Mutating a minibinder against shikimate kinase

The target is shikimate kinase from Lactobacillaceae: MKITLIGFMGSGKTTVAKELSQALSLPQVDLDQLIEDRAGLSIPAYFQQFGEERFRLLEQELLVEALTGDGILSTGGGTPVQAANQAIFQSHTQPIIFLDASNATIQDRLTADGLAGRPLFEKLGLEGIINLKHNRQACYESLASDVITVDGKTPQEIAQEIINKINATV

The starting design is a 63-residue minibinder: MTADDVEREAEEWAREHEDSDDGPLYKAGLEELREYLRENPGSPNVDELRARKAELRALAAMI

Predicted complex (target, then binder):
Amino acid sequence: MKITLIGFMGSGKTTVAKELSQALSLPQVDLDQLIEDRAGLSIPAYFQQFGEERFRLLEQELLVEALTGDGILSTGGGTPVQAANQAIFQSHTQPIIFLDASNATIQDRLTADGLAGRPLFEKLGLEGIINLKHNRQACYESLASDVITVDGKTPQEIAQEIINKINATV
Amino acid sequence: MTADDVEREAEEWAREHEDSDDGPLYKAGLEELREYLRENPGSPNVDELRARKAELRALAAMI
């Protein structure tokens, strides 16, 4: 059984993936972590040394690997927007769950993560974050087999809702 | 490379990505670069531009 979680940063992908992994007794893989482990570098350091084209090839290779076999896969928010990665997802029939968070939920989580005072996030601002999320929304919806609204729910409730949806379609 | 050259290249790069899903990040990055250049006159650096481009692309991949 393979289940993939996609969505914007702050949607709870990693936390929900952990709950699903425990509930289903399946391994948990985070694609960005897999990339960093395989590269021996952080993603920012990889971009600095090798550039985006090489990063996207590595990302594609590891996405194919991560979609093989059983487990709970979570990806970075930018992975589903890449055309080559979309084609990889579309060649697989396993569930892709879009964790859809409201603008307010995203804002609360970014504020809680202590990102205030970082110049780029200050320039981007709440309006920029909302615009970025909006621009990606159609992409996430297009790839997803199921959409789960996360607002006001615990990670455990979200995981159970996913399990219920997957069991209803089997 | 002069500060004007660095800013012009950054503007072109932001324009090239304006219609992408990540356009707001590139716009914010350009504004940050302009503020840096204004606060640090006489310190133009092509390595700074490359580093900011790589940082923005890495951030777009992660968020």

Every structure and every reported effect here is computed, not measured.

1. The binder's D21, in the loop before helix 2, rests on the target's N135 and hydrogen bonds to it through the backbone. What is the predicted impact of D21→P on binding strength? Result: It increases, and this variant becomes the baseline. The hydrogen bond goes, but proline packs against the target's V81, N135, R136 and C139, while the binder's Y26 reaches the target's E52. The ring probably helps by stiffening the loop and offering a nonpolar surface to pack on.

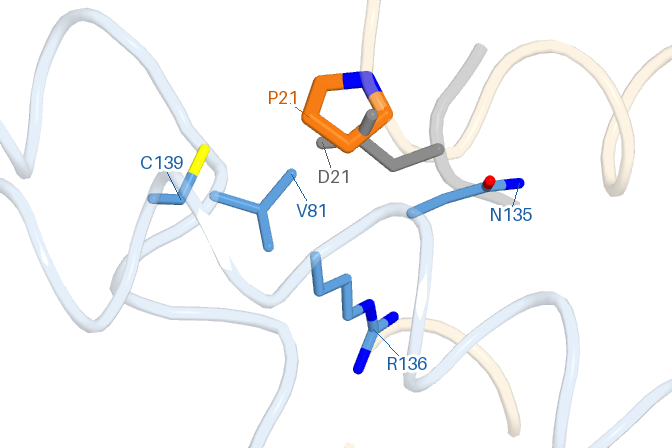
D21→P beside V81, N135, R136 and C139, with the old side chain gray, the new one orange and the target's residues blue. In every panel, a dashed line is a polar contact in that particular model; only those that persist from model to model count as bonds in the text.

2. The binder's D22, in helix 2, forms a salt bridge with the target's R136, and A58, in helix 3, sits against the target's I43, P44 and F47. Would D22→S with A58→I be a predicted gain or loss for binding? Result: A large loss. The variant has no reliable placement on the target, so there are no new contacts to read. Serine gives up the charge that pairs with R136, and branched isoleucine may crowd a spot that fits alanine. Either could be responsible.

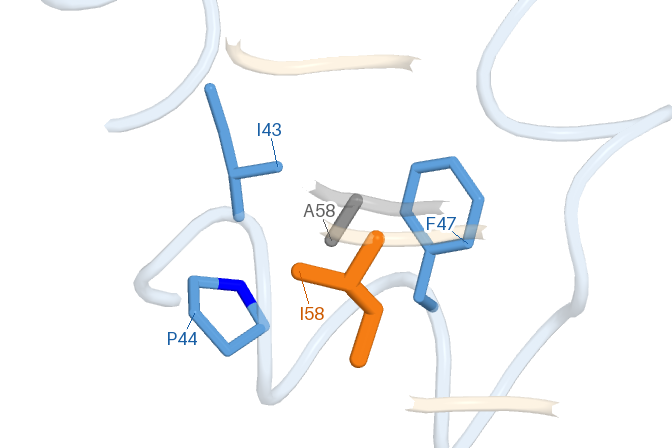
A58→I with the target's I43, P44 and F47.

3. The binder's D22 pairs with the target's R136, while A51, in helix 3, only grazes the target's Q48. Does modelled binding get worse or better with D22→K and A51→Q? Result: Much worse, most likely, and the binder's position becomes uncertain. Lysine puts a positive charge opposite a positive arginine, which could turn attraction into repulsion. That is the likelier culprit, though the glutamine's part cannot be separated out.

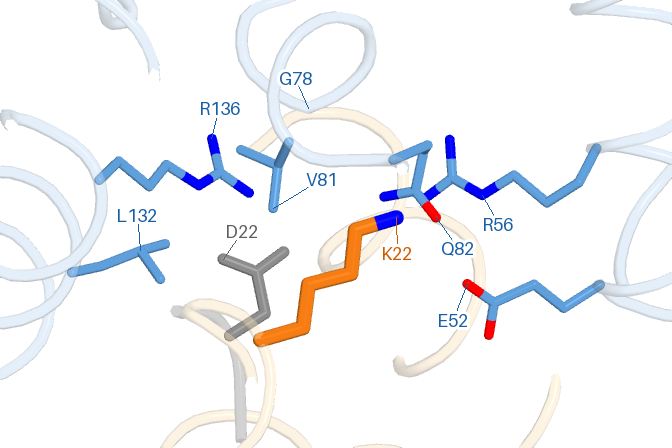
D22→K, laid onto the earlier design's pose, near the target's R56, V81, L132 and R136.

4. D22→E lengthens the acid facing the target's R136. M62→R replaces a helix 3 methionine that packs on the target's I43 and P44 and shares a backbone hydrogen bond with its G77. Is this variant predicted to bind worse than the baseline? Result: Yes, it is worse, with no dependable bound structure. Glutamate keeps the negative charge, so charge at position 22 does not explain the drop. A long, charged arginine may fit poorly beside I43 and P44, but this pair cannot establish that.

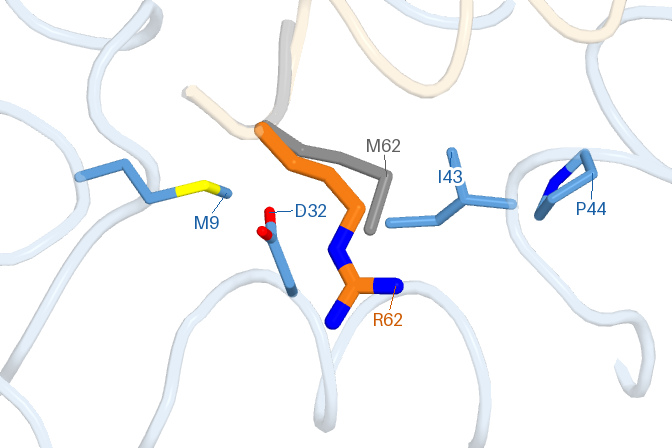
M62→R with the target's M9, D32, I43 and P44.

5. The binder's R50, in helix 3, just brushes the target's Q48. What does R50→N do to computed binding strength? Result: It is essentially unaffected, and the baseline stays. Asparagine makes no lasting contact with the target, and the binder's W13 loses a hydrogen bond to the target's E52. Position 50 seems to lie at the rim, where a long, positive side chain contributes little.

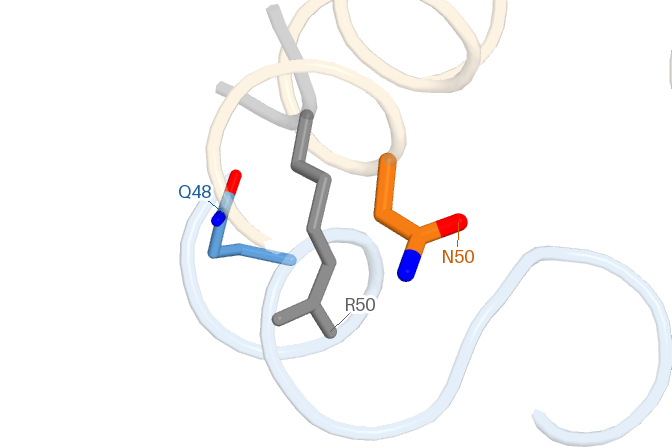
R50→N beside the target's Q48.

6. The binder's A60, late in helix 3, hydrogen bonds through its backbone to the target's R136. Would A60→D be a gain or a loss for predicted binding? Result: A loss. Aspartate does form salt bridges with the target's R56 and R136. However, the binder's A61 loses its backbone hydrogen bond to the target's G78, and W13 loses contacts with the target's E52 and E53. The new ion pairs may not repay the cost of shifting the binder and stripping water from a charged group.

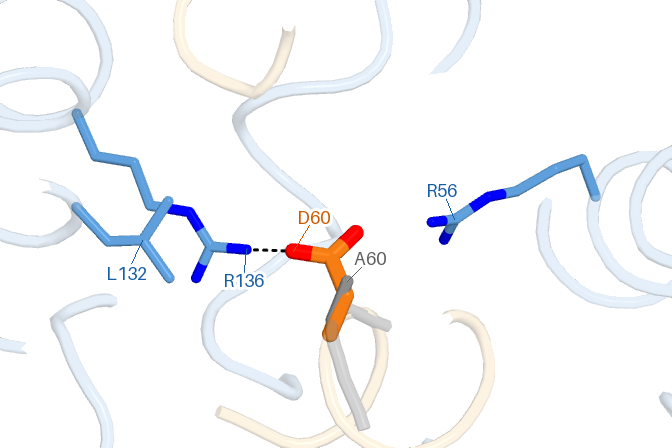
A60→D with the target's R56, L132 and R136.

7. In the binder's helix 2, D22 holds the salt bridge to the target's R136, and P24 lightly touches the target's N135. Is binding expected to get worse or better with D22→E and P24→Q? Result: Much worse, most likely. No convincing complex emerges. Proline near the start of a helix can set the local backbone shape, so P24 may matter more than its slight contact suggests. Both variants carrying E22 so far have had a second mutation, which leaves glutamate's own effect unknown.

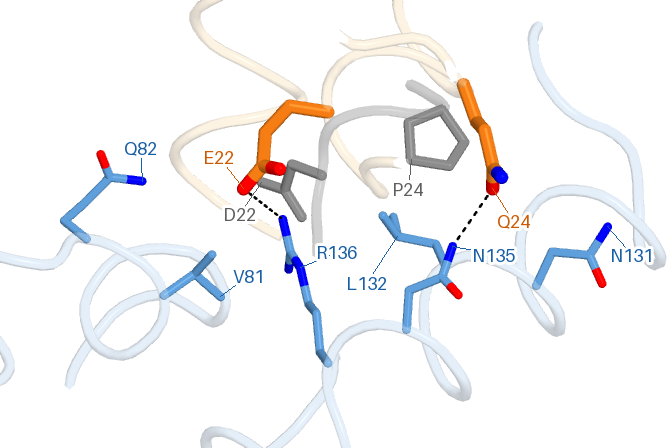
D22→E and P24→Q near the target's V81, N131, L132, N135 and R136.

8. D22→Y, made alone, swaps the binder's salt bridge partner for the target's R136 for an aromatic ring. Is this variant predicted to bind worse than the baseline? Result: Yes, far worse, and it has no trustworthy position on the target. This time the effect belongs to position 22. Tyrosine is uncharged and much bulkier than aspartate, so the likely causes are the missing ion pair, crowding, or both.

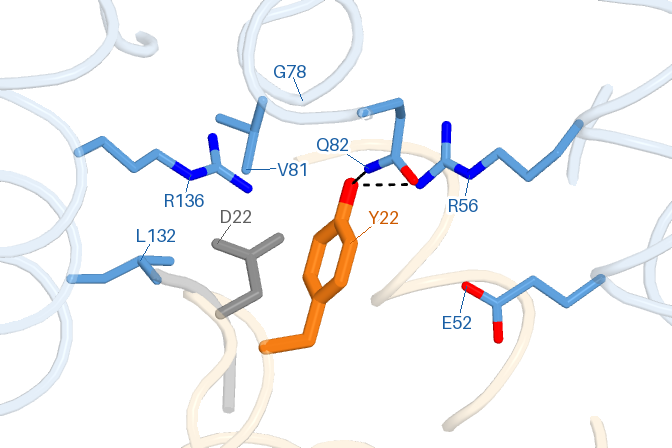
D22→Y among the target's R56, V81, L132 and R136.

9. The binder's last residue, I63, packs on the target's F8, M9, L120 and L132, with a backbone hydrogen bond to M9. How does I63→D affect modelled binding strength? Result: It hardly changes, so isoleucine stays. Aspartate finds different partners on the target: a salt bridge with K13, packing on G76, and hydrogen bonds with G77 and R118. The chain end appears flexible enough to trade a hydrophobic patch for a polar one at roughly equal value.

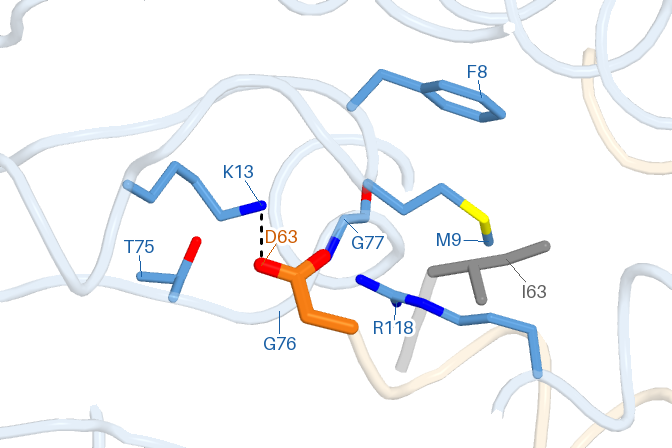
I63→D with the target's F8, M9, K13, G76, G77 and R118.

10. The binder's E55, in helix 3, forms a salt bridge with the target's K123. Would E55→L be a computed gain or loss for binding? Result: Neither one, and it is not carried forward. Leucine only skims the target's P119, and the binder's P21 slips off the target's C139. This salt bridge seems dispensable here, perhaps because water competes for it, and leucine finds little to pack against.

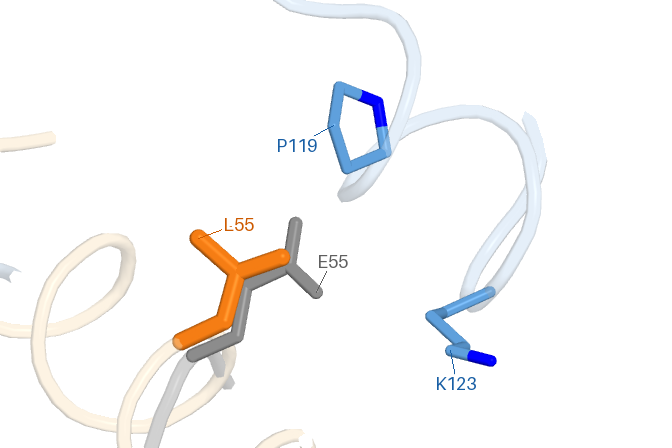
E55→L with the target's P119 and K123.

11. The binder's P21 packs on the target's V81, N135, R136 and C139. Its R57, in helix 3, lies against the target's F47 and E52, forming a salt bridge with the latter. Does predicted binding get worse or better with P21→G and R57→L? Result: Worse, most likely. Glycine makes only faint contact with the target's L132 and N135. Leucine still packs on F47 and E52, without the salt bridge, and the binder's W13 loses E52 and E53. A floppier loop with less packing is a plausible cause, though leucine may share the blame.

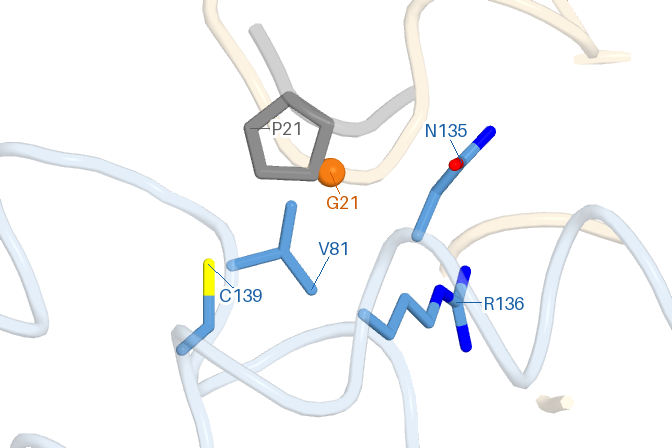
P21→G with the target's V81, N135, R136 and C139.

12. R57→Q removes the binder's charge from beside the target's F47 and E52. M62→Q puts an amide where methionine packs on the target's I43 and P44. Is the double variant expected to bind worse than the baseline? Result: No, it is better, and both mutations join P21 in the new baseline. Q57 keeps F47, and Q62 keeps I43 and the backbone bond to G77. The salt bridge to E52 is gone, but the binder's H17 now hydrogen bonds to that residue, and its E35 pairs with the target's K123. Glutamine may suit these partly polar sites by packing without adding charge, though neither mutation can be credited alone.

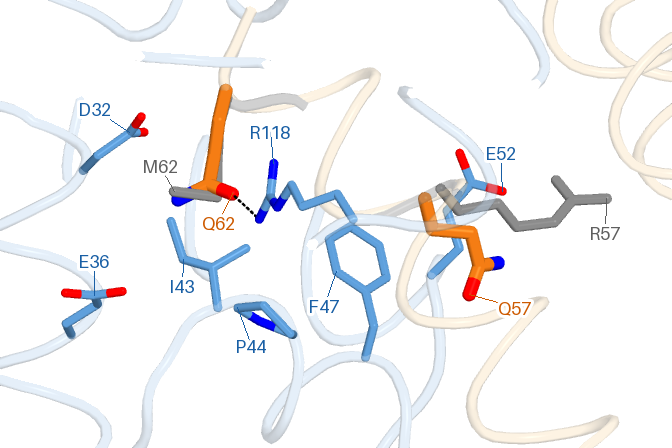
R57→Q and M62→Q with the target's D32, I43, P44, F47 and E52.

13. In this baseline, the binder's D22 packs on the target's L132 and still pairs with R136. What is the predicted impact of D22→E by itself? Result: Binding strength increases greatly, and E22 joins the baseline. Glutamate keeps the salt bridge and packs on the target's V81 instead of L132. The binder's A28 gains the target's L124, while P21 lets go of V81 and R136. The extra methylene probably lets the acid reach R136 with the binder better seated. The same mutation was part of the losses in trials 4 and 7, so either its partners there were harmful or it needs the new glutamines.

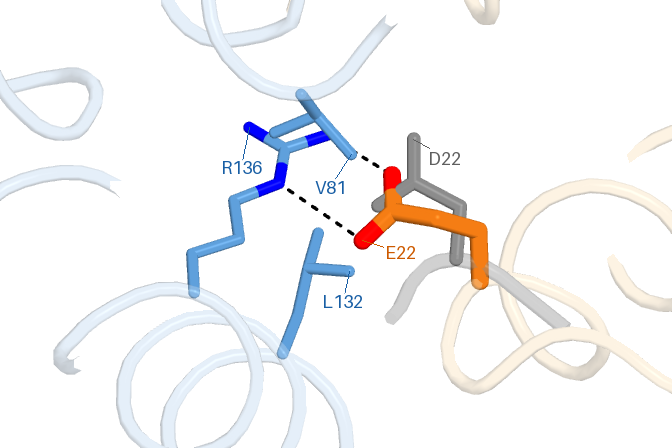
D22→E with the target's V81, L132 and R136.

14. The binder's A14, in helix 1, has no persistent contact with the target. Would A14→V be a gain or a loss for modelled binding? Result: A large loss. Valine does not engage the target either, so direct contacts cannot explain it. Elsewhere, the binder's H17 loses its hydrogen bond to the target's E52, and its E32 comes off the target's L120. Branched valine is less suited to helices than alanine and may disturb how the binder's own helices fit together.

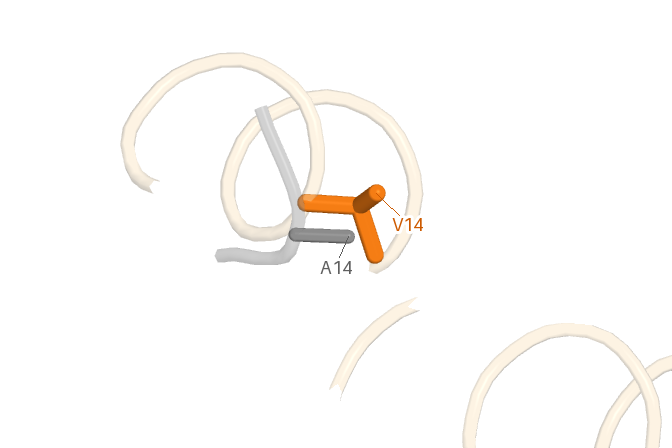
A14→V, with the old binder laid onto the new pose and no target residue close enough to draw.

15. In the binder's helix 3, R52 barely reaches the target's P119, and A54 packs on the target's F47 and Q48. Does computed binding get worse or better with R52→K and A54→G? Result: Much worse, most likely. Lysine has no stable target contact, and glycine only grazes P44, F47 and Q48. The binder's Q62 also loses a hydrogen bond to the target's D32. Glycine removes a packing methyl group and tends to loosen helices, making it the stronger suspect, although the two mutations are not tested apart.

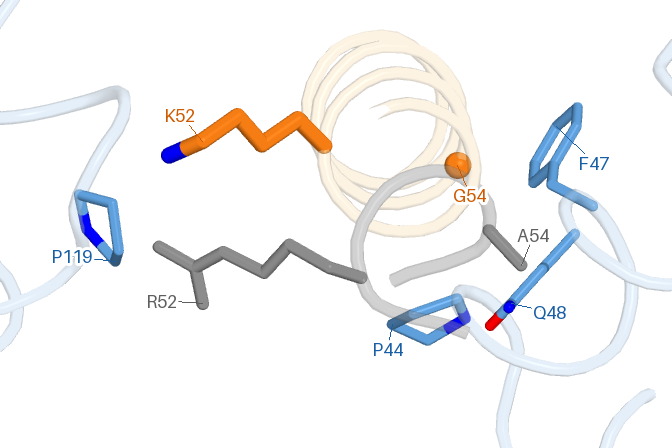
R52→K and A54→G with the target's P44, F47, Q48 and P119.

16. The binder's E55 now makes only glancing contact with the target's P44. Is the E55→M variant predicted to bind worse than the baseline? Result: Yes, far worse. Methionine packs on P44, and the binder's A60 and A61 gain backbone hydrogen bonds, while H17 loses its bond to the target's E52. These contacts do not account for so large a drop. Leucine was neutral here on an earlier baseline, so the effect may depend on the side chain's shape or on the surrounding mutations.

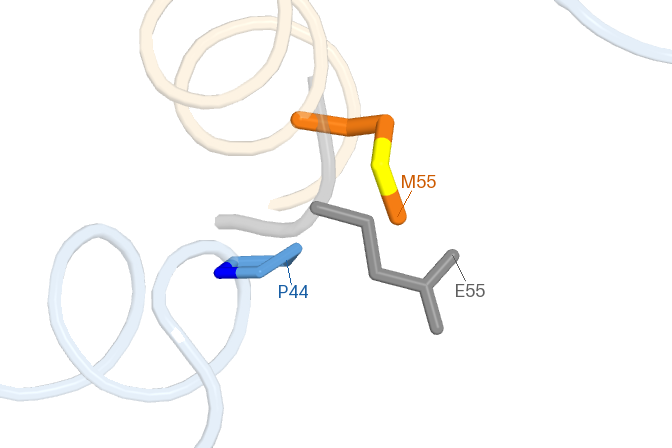
E55→M beside the target's P44.

The best design comes from trial 13 and carries D21→P, D22→E, R57→Q and M62→Q. It is predicted to bind far better than the start, with a confidently modelled interface.

Its sequence is: MTADDVEREAEEWAREHEDSPEGPLYKAGLEELREYLRENPGSPNVDELRARKAELQALAAQI

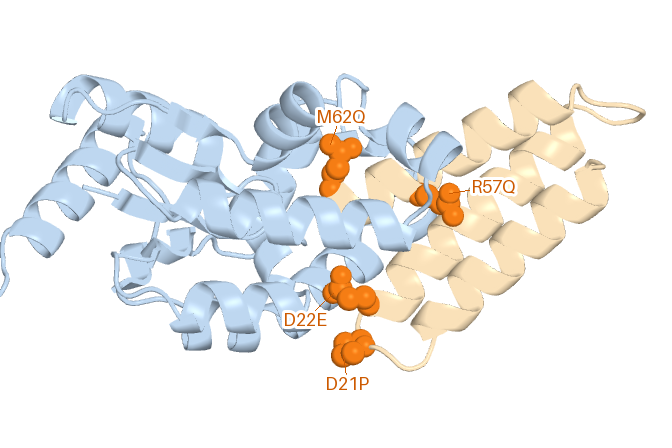
The final complex, with the target pale blue, the binder pale orange and the side chains that differ from the start as orange spheres.

The predictions favor an acid at binder position 22 to pair with the target's R136, best of all glutamate in the final setting. Every variant without an acid there fares far worse. Next door, they favor proline at 21, packed against the target's N135.

Along helix 3, the favored design sets alanines at 54, 58 and 61 against the target's F47 and its neighbors, and L59 against P119 and L120. Glutamines at 57 and 62 work as a pair, with Q62 hydrogen bonding to the target's D32 and G77. In helix 2, A28, E32 and E35 cover the target's stretch from P119 to L124, and helix 1 offers W13 and H17 to its E52, though none of these is mutated. Positions 50 and 63 each tolerate the one polar replacement tried.

The predictions argue against tyrosine at 22, aspartate at 60, valine at 14 and methionine at 55. Glycine at 21 or 54, isoleucine at 58, arginine at 62 and the loss of P24 are also suspect, though each is seen only alongside another mutation. Above all, they favor keeping the R136 salt bridge and the close fit of the helices over adding contacts for their own sake.